How does a binder grip a surface that mixes greasy side chains with acidic ones? Covering the first can bury the second, and a buried charge usually needs a partner. That is the problem a nanobody faces on this nucleotidyltransferase domain-containing protein from Eubacteriales.

Target: MHSNKLVGDGKLDPLLEELKNELQKVYGSHLRSIILFGSYARGDYDPESDIDIMVLVDLDDAGQRQFSNALVEKVADIFIKYGVLISVIDSNYKDFNSRASYVPFYKNVIREGVVVYAV

Starting nanobody: QVQLVESGGGSVQAGGSLRLSCAASGQGSDILLVGWFRQAPGKEREGVAALIYGSGRTYYADSVKGRFTVSLDNAKNTVYLQMNSLKPEDTALYYCAAVVKGRSDDPGHRITVYWGQGTQVTVSA

Co-folded model of the target and the binder:
Amino acid sequence: MHSNKLVGDGKLDPLLEELKNELQKVYGSHLRSIILFGSYARGDYDPESDIDIMVLVDLDDAGQRQFSNALVEKVADIFIKYGVLISVIDSNYKDFNSRASYVPFYKNVIREGVVVYAV
Amino acid sequence: QVQLVESGGGSVQAGGSLRLSCAASGQGSDILLVGWFRQAPGKEREGVAALIYGSGRTYYADSVKGRFTVSLDNAKNTVYLQMNSLKPEDTALYYCAAVVKGRSDDPGHRITVYWGQGTQVTVSA
């Protein structure tokens, strides 16, 4: 996982900072990590690319579902302000870490991801 | 899993109106939000309007507030963008996009974005 990598020549920094702050308001103390992955993390995005975000939380599936409406409202706010849509995957922090070496999707997130926030 | 088809684009004189449609097919019951964006040649893509399926809440860019209205026809699984008082500056390729909740058999209950192909709107002076 990559740290300190500039994304979009630094143009995404205001969006990513706002996303970090808003996700902290949504999940509170449950929020463990935010990881940018996909084409924006790799640097091969185009105008039609969404921004791919993984959110690691210390919540089970039911807890994650309870935050879906609040999360969608933040996605809408960012869409209007920045003109981009965010694809967000929330996942349990312990499940992600315990399976990261053998679940192909999680391996890809670790390989290409840029850490936006971690505790 | 979700396909989006835009229609309703075309040419109109300034002051005129157009209605764009974004018809969703497939797993439409999992759609959380539909957004409209536009891109004029040589310009950055910008968000225009969005509608949240559950609450019905709508969002608009300042440049279109009071002129554009987004709405949902649940029976047809179609989101409309009504564009009134059109200006030459509204000329662009208009795209819809859907934010969709993944099924329980998807990893991490993924929220995924699907894009339409776009429909051209041209406003002449």

Numbering runs sequentially along each chain, without an antibody numbering scheme. Every substitution is in the nanobody, and each variant is compared with the parent sequence, the best design so far. The structures and binding effects described here are all computed, and none is measured.

What does G108K do in CDR3, where the glycine only grazes target D90?

Prediction: The rank is about the same. The lysine finds no steady partner, and binder H109 loses its packing and hydrogen bond with target R65.

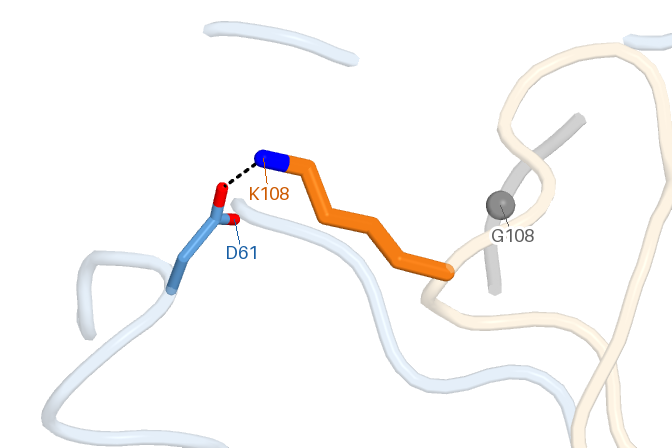
G108K near target D61, with the old binder overlaid on the new pose; old side chains are gray, new ones orange and target residues blue. In every panel, a dashed line is a polar contact in that particular model; the text counts only contacts that most of the models share.

What about four aromatics, A50F, S104W, H109W and I111Y? A50 in CDR2 touches target F79. In CDR3, S104 has no steady contact, H109 meets target D61 and R65, and I111 packs against target L71 and V88.

Prediction: No real change. F50 adds target I80, W104 reaches I89 and F105, and W109 adds Q64 and D90. Y111 keeps its packing but loses a backbone hydrogen bond to target S87. More contact brings no net gain.

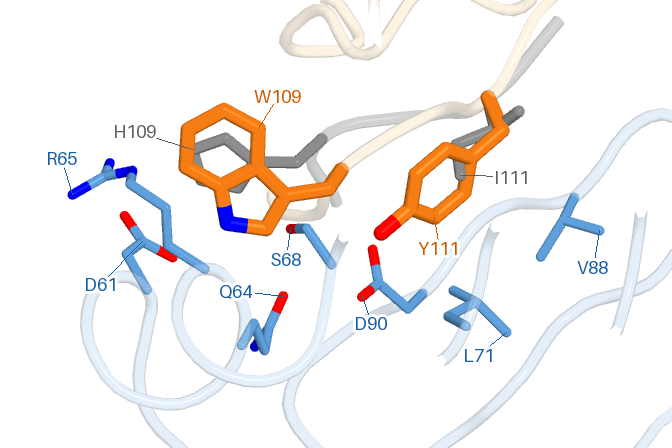
H109W and I111Y among target D61, Q64, R65, L71, V88 and D90.

How does R110Y fare, replacing a CDR3 arginine that forms a salt bridge with target D52 and rests on I89?

Prediction: It ties with the parent sequence. Tyrosine keeps only the I89 contact, so the salt bridge appears dispensable.

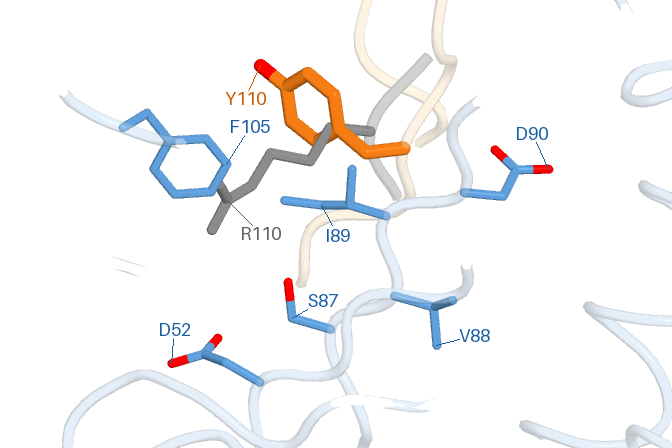
R110Y beside target D52 and I89.

What happens with L33P, G108A, H109A and I111G? L33 in CDR1 covers target V72 and A76, G108 brushes D90, H109 meets D61 and R65, and I111 sits against L71 and V88.

Prediction: This variant ranks lower, and no reliable binding pose emerges. Removing several packing side chains while altering backbone flexibility may be too much, but no single substitution can be blamed.

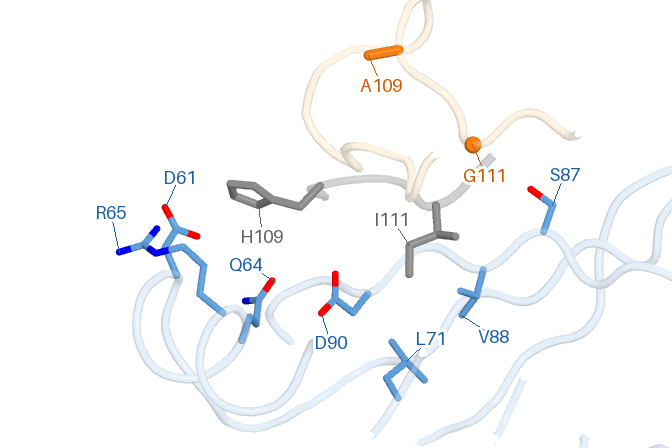
I111G and H109A with target D61, R65, L71 and V88.

And G108M with V113A? G108 skims target D90, while V113 in CDR3 lies against target D50 and L85.

Prediction: The rank holds steady. Methionine reaches target I89 and F105, alanine keeps only L85, and binder H109 lets go of target R65. Gains and losses may cancel.

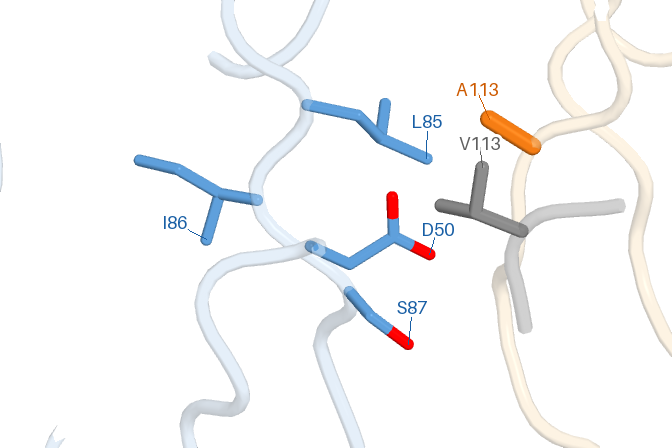
V113A near target D50 and L85.

What does V113I do at that same contact with target D50 and L85?

Prediction: It ranks much like the parent sequence. The extra carbon reaches target S87, while binder H109 loses its hydrogen bond to target R65. The position seems tolerant of small aliphatic side chains.

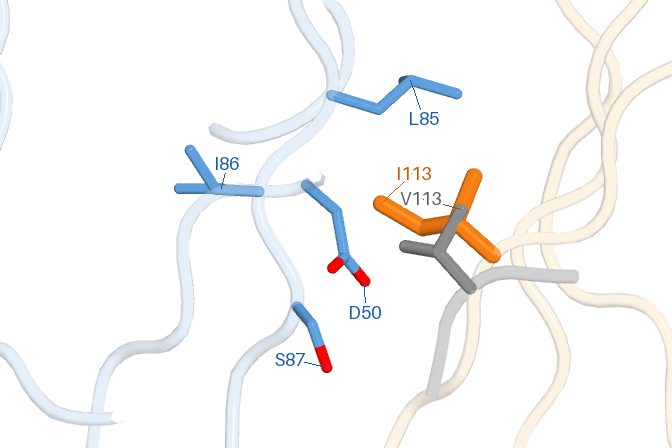
V113I against target D50, L85 and S87.

What follows from R57N, given this CDR2 arginine's salt bridge with target E73?

Prediction: Little changes. Asparagine hydrogen-bonds to E73, suggesting that a neutral donor suffices. Binder H109 again loses its bond to target R65.

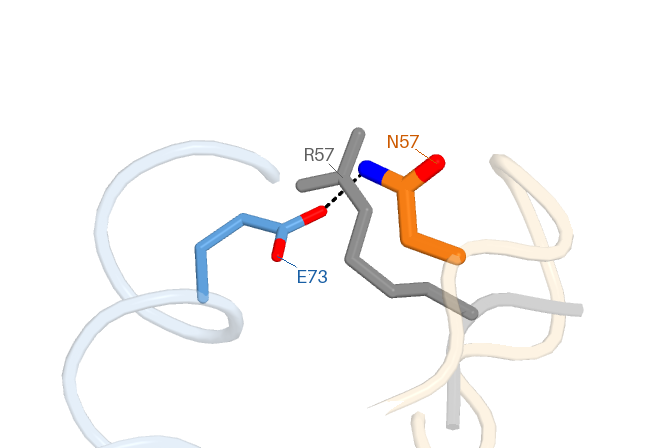
R57N facing target E73.

How do G35L, A50G, Y59D and I111L combine? G35 in CDR1 grazes target F79, and A50 packs against it. Y59 in CDR2 covers target A76 and I80, and I111 contacts L71 and V88.

Prediction: They come out level. L35 packs against target F79 and L85, perhaps compensating as G50 loses F79 and D59 approaches the like-charged target D77. L111 keeps its backbone bonds but packs only against target L71. Binder H109's bond to target R65 goes.

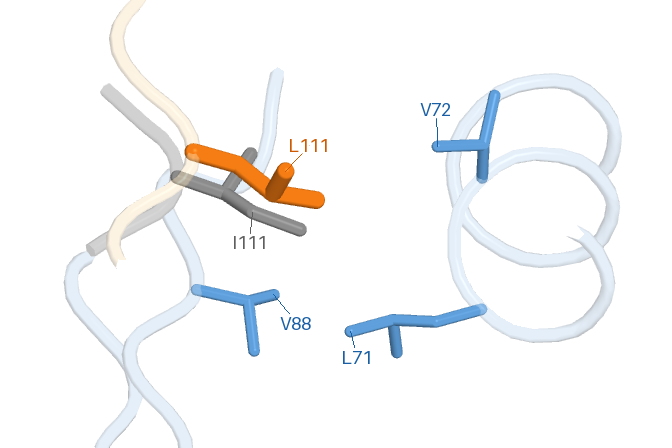
I111L near target L71, V72 and V88.

What if R110L replaces the arginine that touches target D52 and I89?

Prediction: Another tie. Like tyrosine, leucine keeps I89 without the salt bridge, so packing may be all this position needs. Binder H109 loses its bond to target R65 here too.

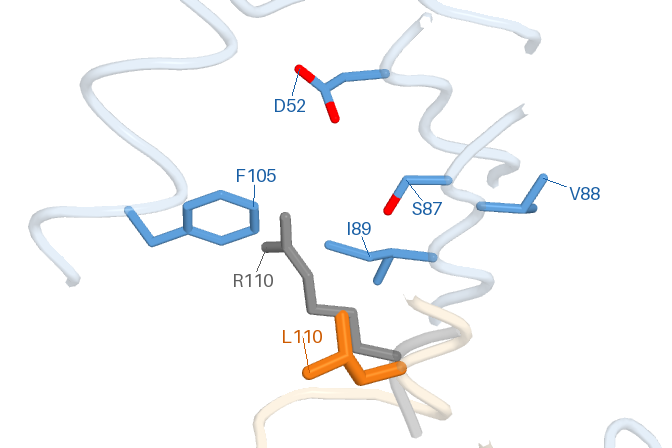
R110L beside target D52 and I89.

How does Y59W change things, where tyrosine lies across target A76 and I80?

Prediction: The rank barely moves. Tryptophan keeps only I80. Binder R57 gains a salt bridge with target D77, possibly offsetting losses: binder L33 and I52 leave target V72, and H109's bond to target R65 disappears.

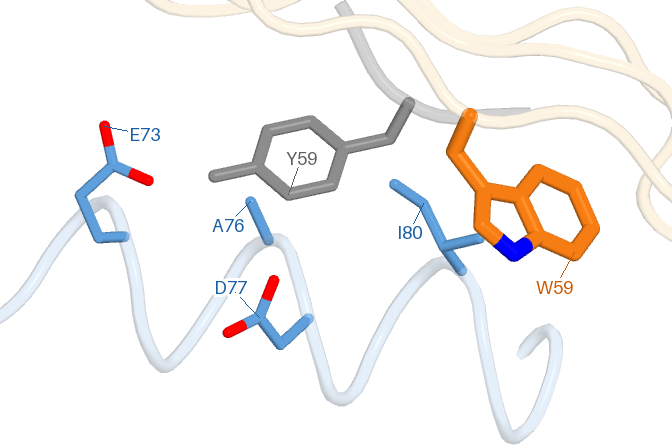
Y59W with target E73, A76, D77 and I80.

What about G108A alone, at the glycine skirting target D90?

Prediction: It ranks alongside the parent sequence. Alanine just brushes target I89, and binder H109's bond to target R65 is lost again. That bond goes so often without penalty that it probably contributes little.

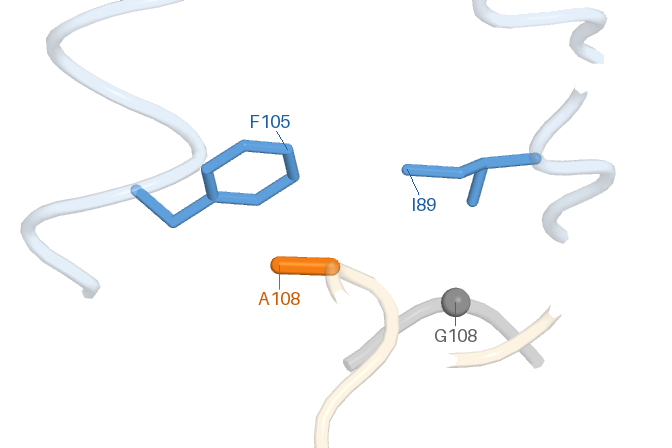
G108A near target I89 and F105, with the old binder overlaid on the new pose.

What comes of R103Q with I111L? R103 in CDR3 has no steady partner, while I111 packs against target L71 and V88 and makes backbone hydrogen bonds with S87 and V88.

Prediction: The pair ranks higher and becomes the parent sequence. Leucine keeps the same contacts and glutamine makes no lasting ones, so the contacts leave the gain unexplained. Neither substitution is tested alone.

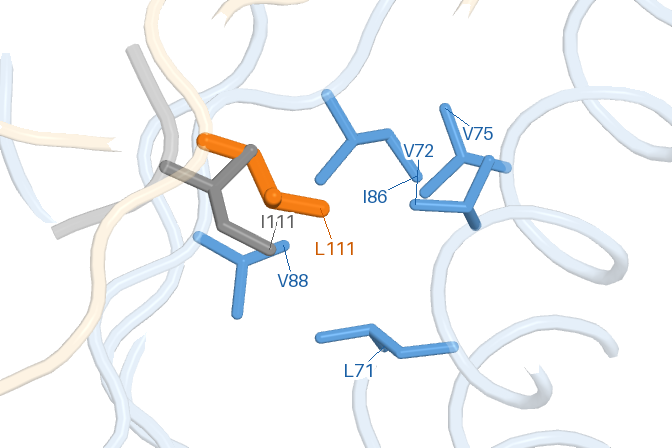
I111L among target L71, V72, V75, I86 and V88.

What does D106P do at a CDR3 position with no steady target contact?

Prediction: The rank is essentially unchanged. Proline settles against target V103, F105 and Y106, but this extra hydrophobic contact brings no evident benefit.

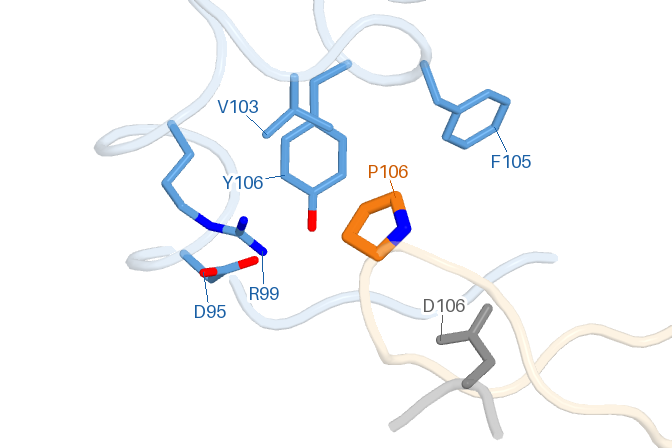
D106P near target V103, F105 and Y106, with the old binder overlaid on the new pose.

How does CDR3 respond to K101R, P107N, L111R and V113I? In this parent sequence K101 has no steady partner and P107 grazes target D61. L111 holds target L71, S87 and V88, and V113 touches D50 and L85.

Prediction: This variant ranks higher, and all four substitutions carry forward. The pose shifts. R101 forms salt bridges with target D61 and D90, hydrogen-bonds to Q64 and packs against R65 despite their like charges. N107 and R111 have no steady contacts. I113 adds target S87, binder T112 hydrogen-bonds to that serine, and binder H109 meets target F105. Arginine's broad charged tip suits a pair of carboxylates and may help, but the credit belongs to the group.

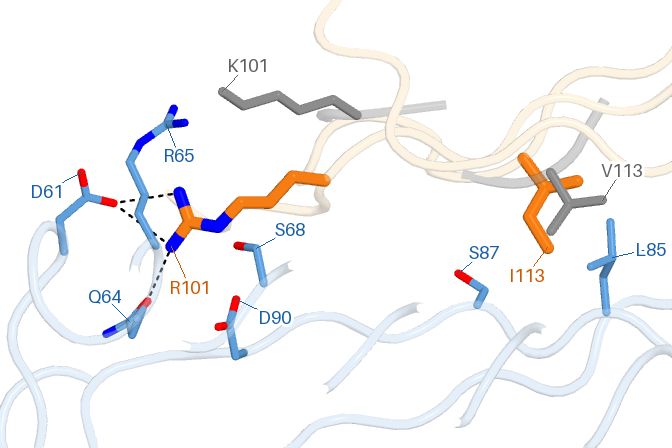
V113I and K101R with target D61, Q64, R65, L85, S87 and D90.

What about Y59F, G102L, D105I and I113V? Y59 covers target A76 and I80. In CDR3, G102 grazes target V88, I89 and D90, D105 grazes V103, and I113 contacts D50, L85 and S87.

Prediction: The result matches the parent sequence, though the pose moves again. F59 adds target E73 and D77, L102 and I105 have no steady partners, and V113 keeps only target L85. Binder R101 loses both salt bridges, while binder N107 and H109 gain hydrogen bonds to target D95 and D61, respectively. One polar network may be standing in for another.

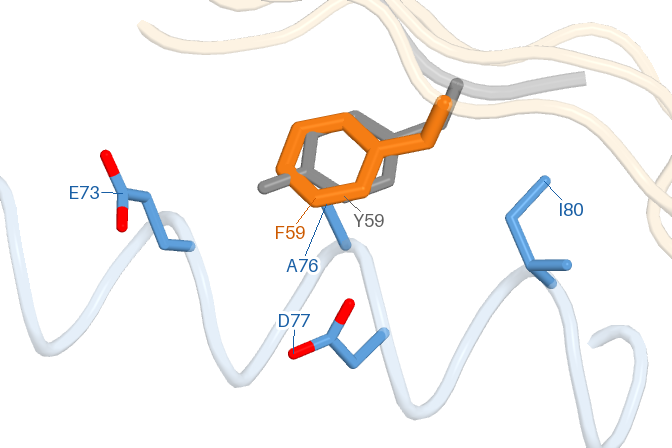
Y59F against target E73, A76, D77 and I80.

What does S104A do? This CDR3 serine now hydrogen-bonds to target S91 and Y106 and packs against F105 and Y106.

Prediction: It ranks higher and is kept. Alanine makes no steady target contact, so the contacts offer no explanation. The loop may simply sit more comfortably without the hydroxyl.

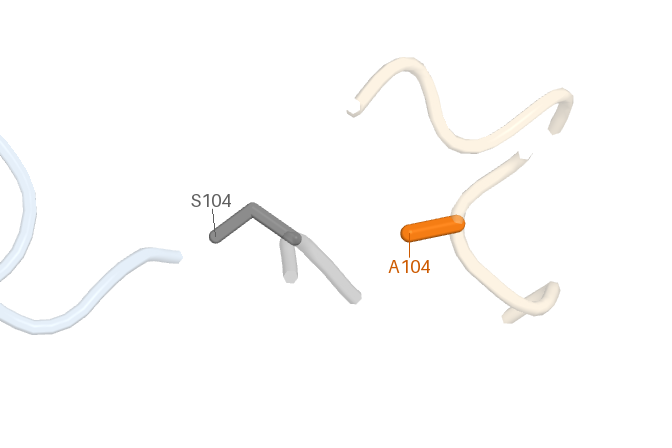
S104A, with the old binder overlaid on the new pose and no target residue close enough to draw.

That variant is the best overall. It carries K101R, R103Q, S104A, P107N, I111R and V113I, all in CDR3, and ranks far higher than the start, with a confidently predicted interface.

Final nanobody: QVQLVESGGGSVQAGGSLRLSCAASGQGSDILLVGWFRQAPGKEREGVAALIYGSGRTYYADSVKGRFTVSLDNAKNTVYLQMNSLKPEDTALYYCAAVVRGQADDNGHRRTIYWGQGTQVTVSA

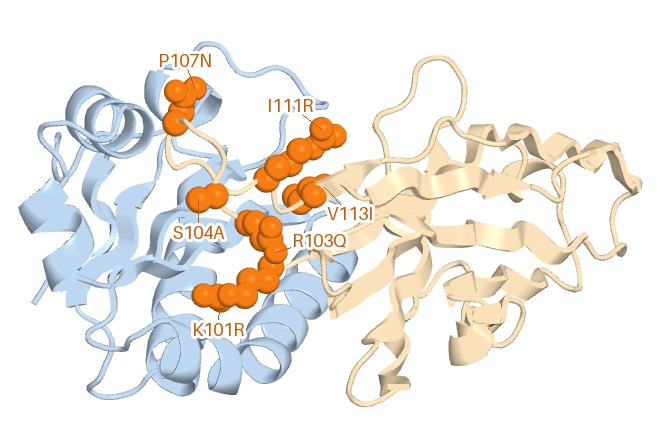
The final complex, with the target pale blue, the binder pale orange and side chains that differ from the start as orange spheres.

So what does this target want? The predictions favor hydrophobic cover for its helix from V72 to I80, supplied by binder L32, L33, F37, A50, I52 and Y59. Nearby, binder position 57 suits a hydrogen-bond donor for target E73, charged or neutral.

Along the target's strand, the favored design surrounds L85 with binder F37, V99, I113 and W115, and offers S87 the hydroxyl of binder T112. Binder position 110 appears to need a side chain long enough to rest on target I89. Binder N107 and H109 engage target F105. For the acidic pair D61 and D90, the best design uses arginine at binder position 101, although another arrangement ranks similarly. Alanine is favored over serine at binder position 104.

The predictions argue against stripping several packing side chains at once, especially alongside a new proline and glycine. They also give no reason to add bulk merely to gain contacts, or to protect every hydrogen bond.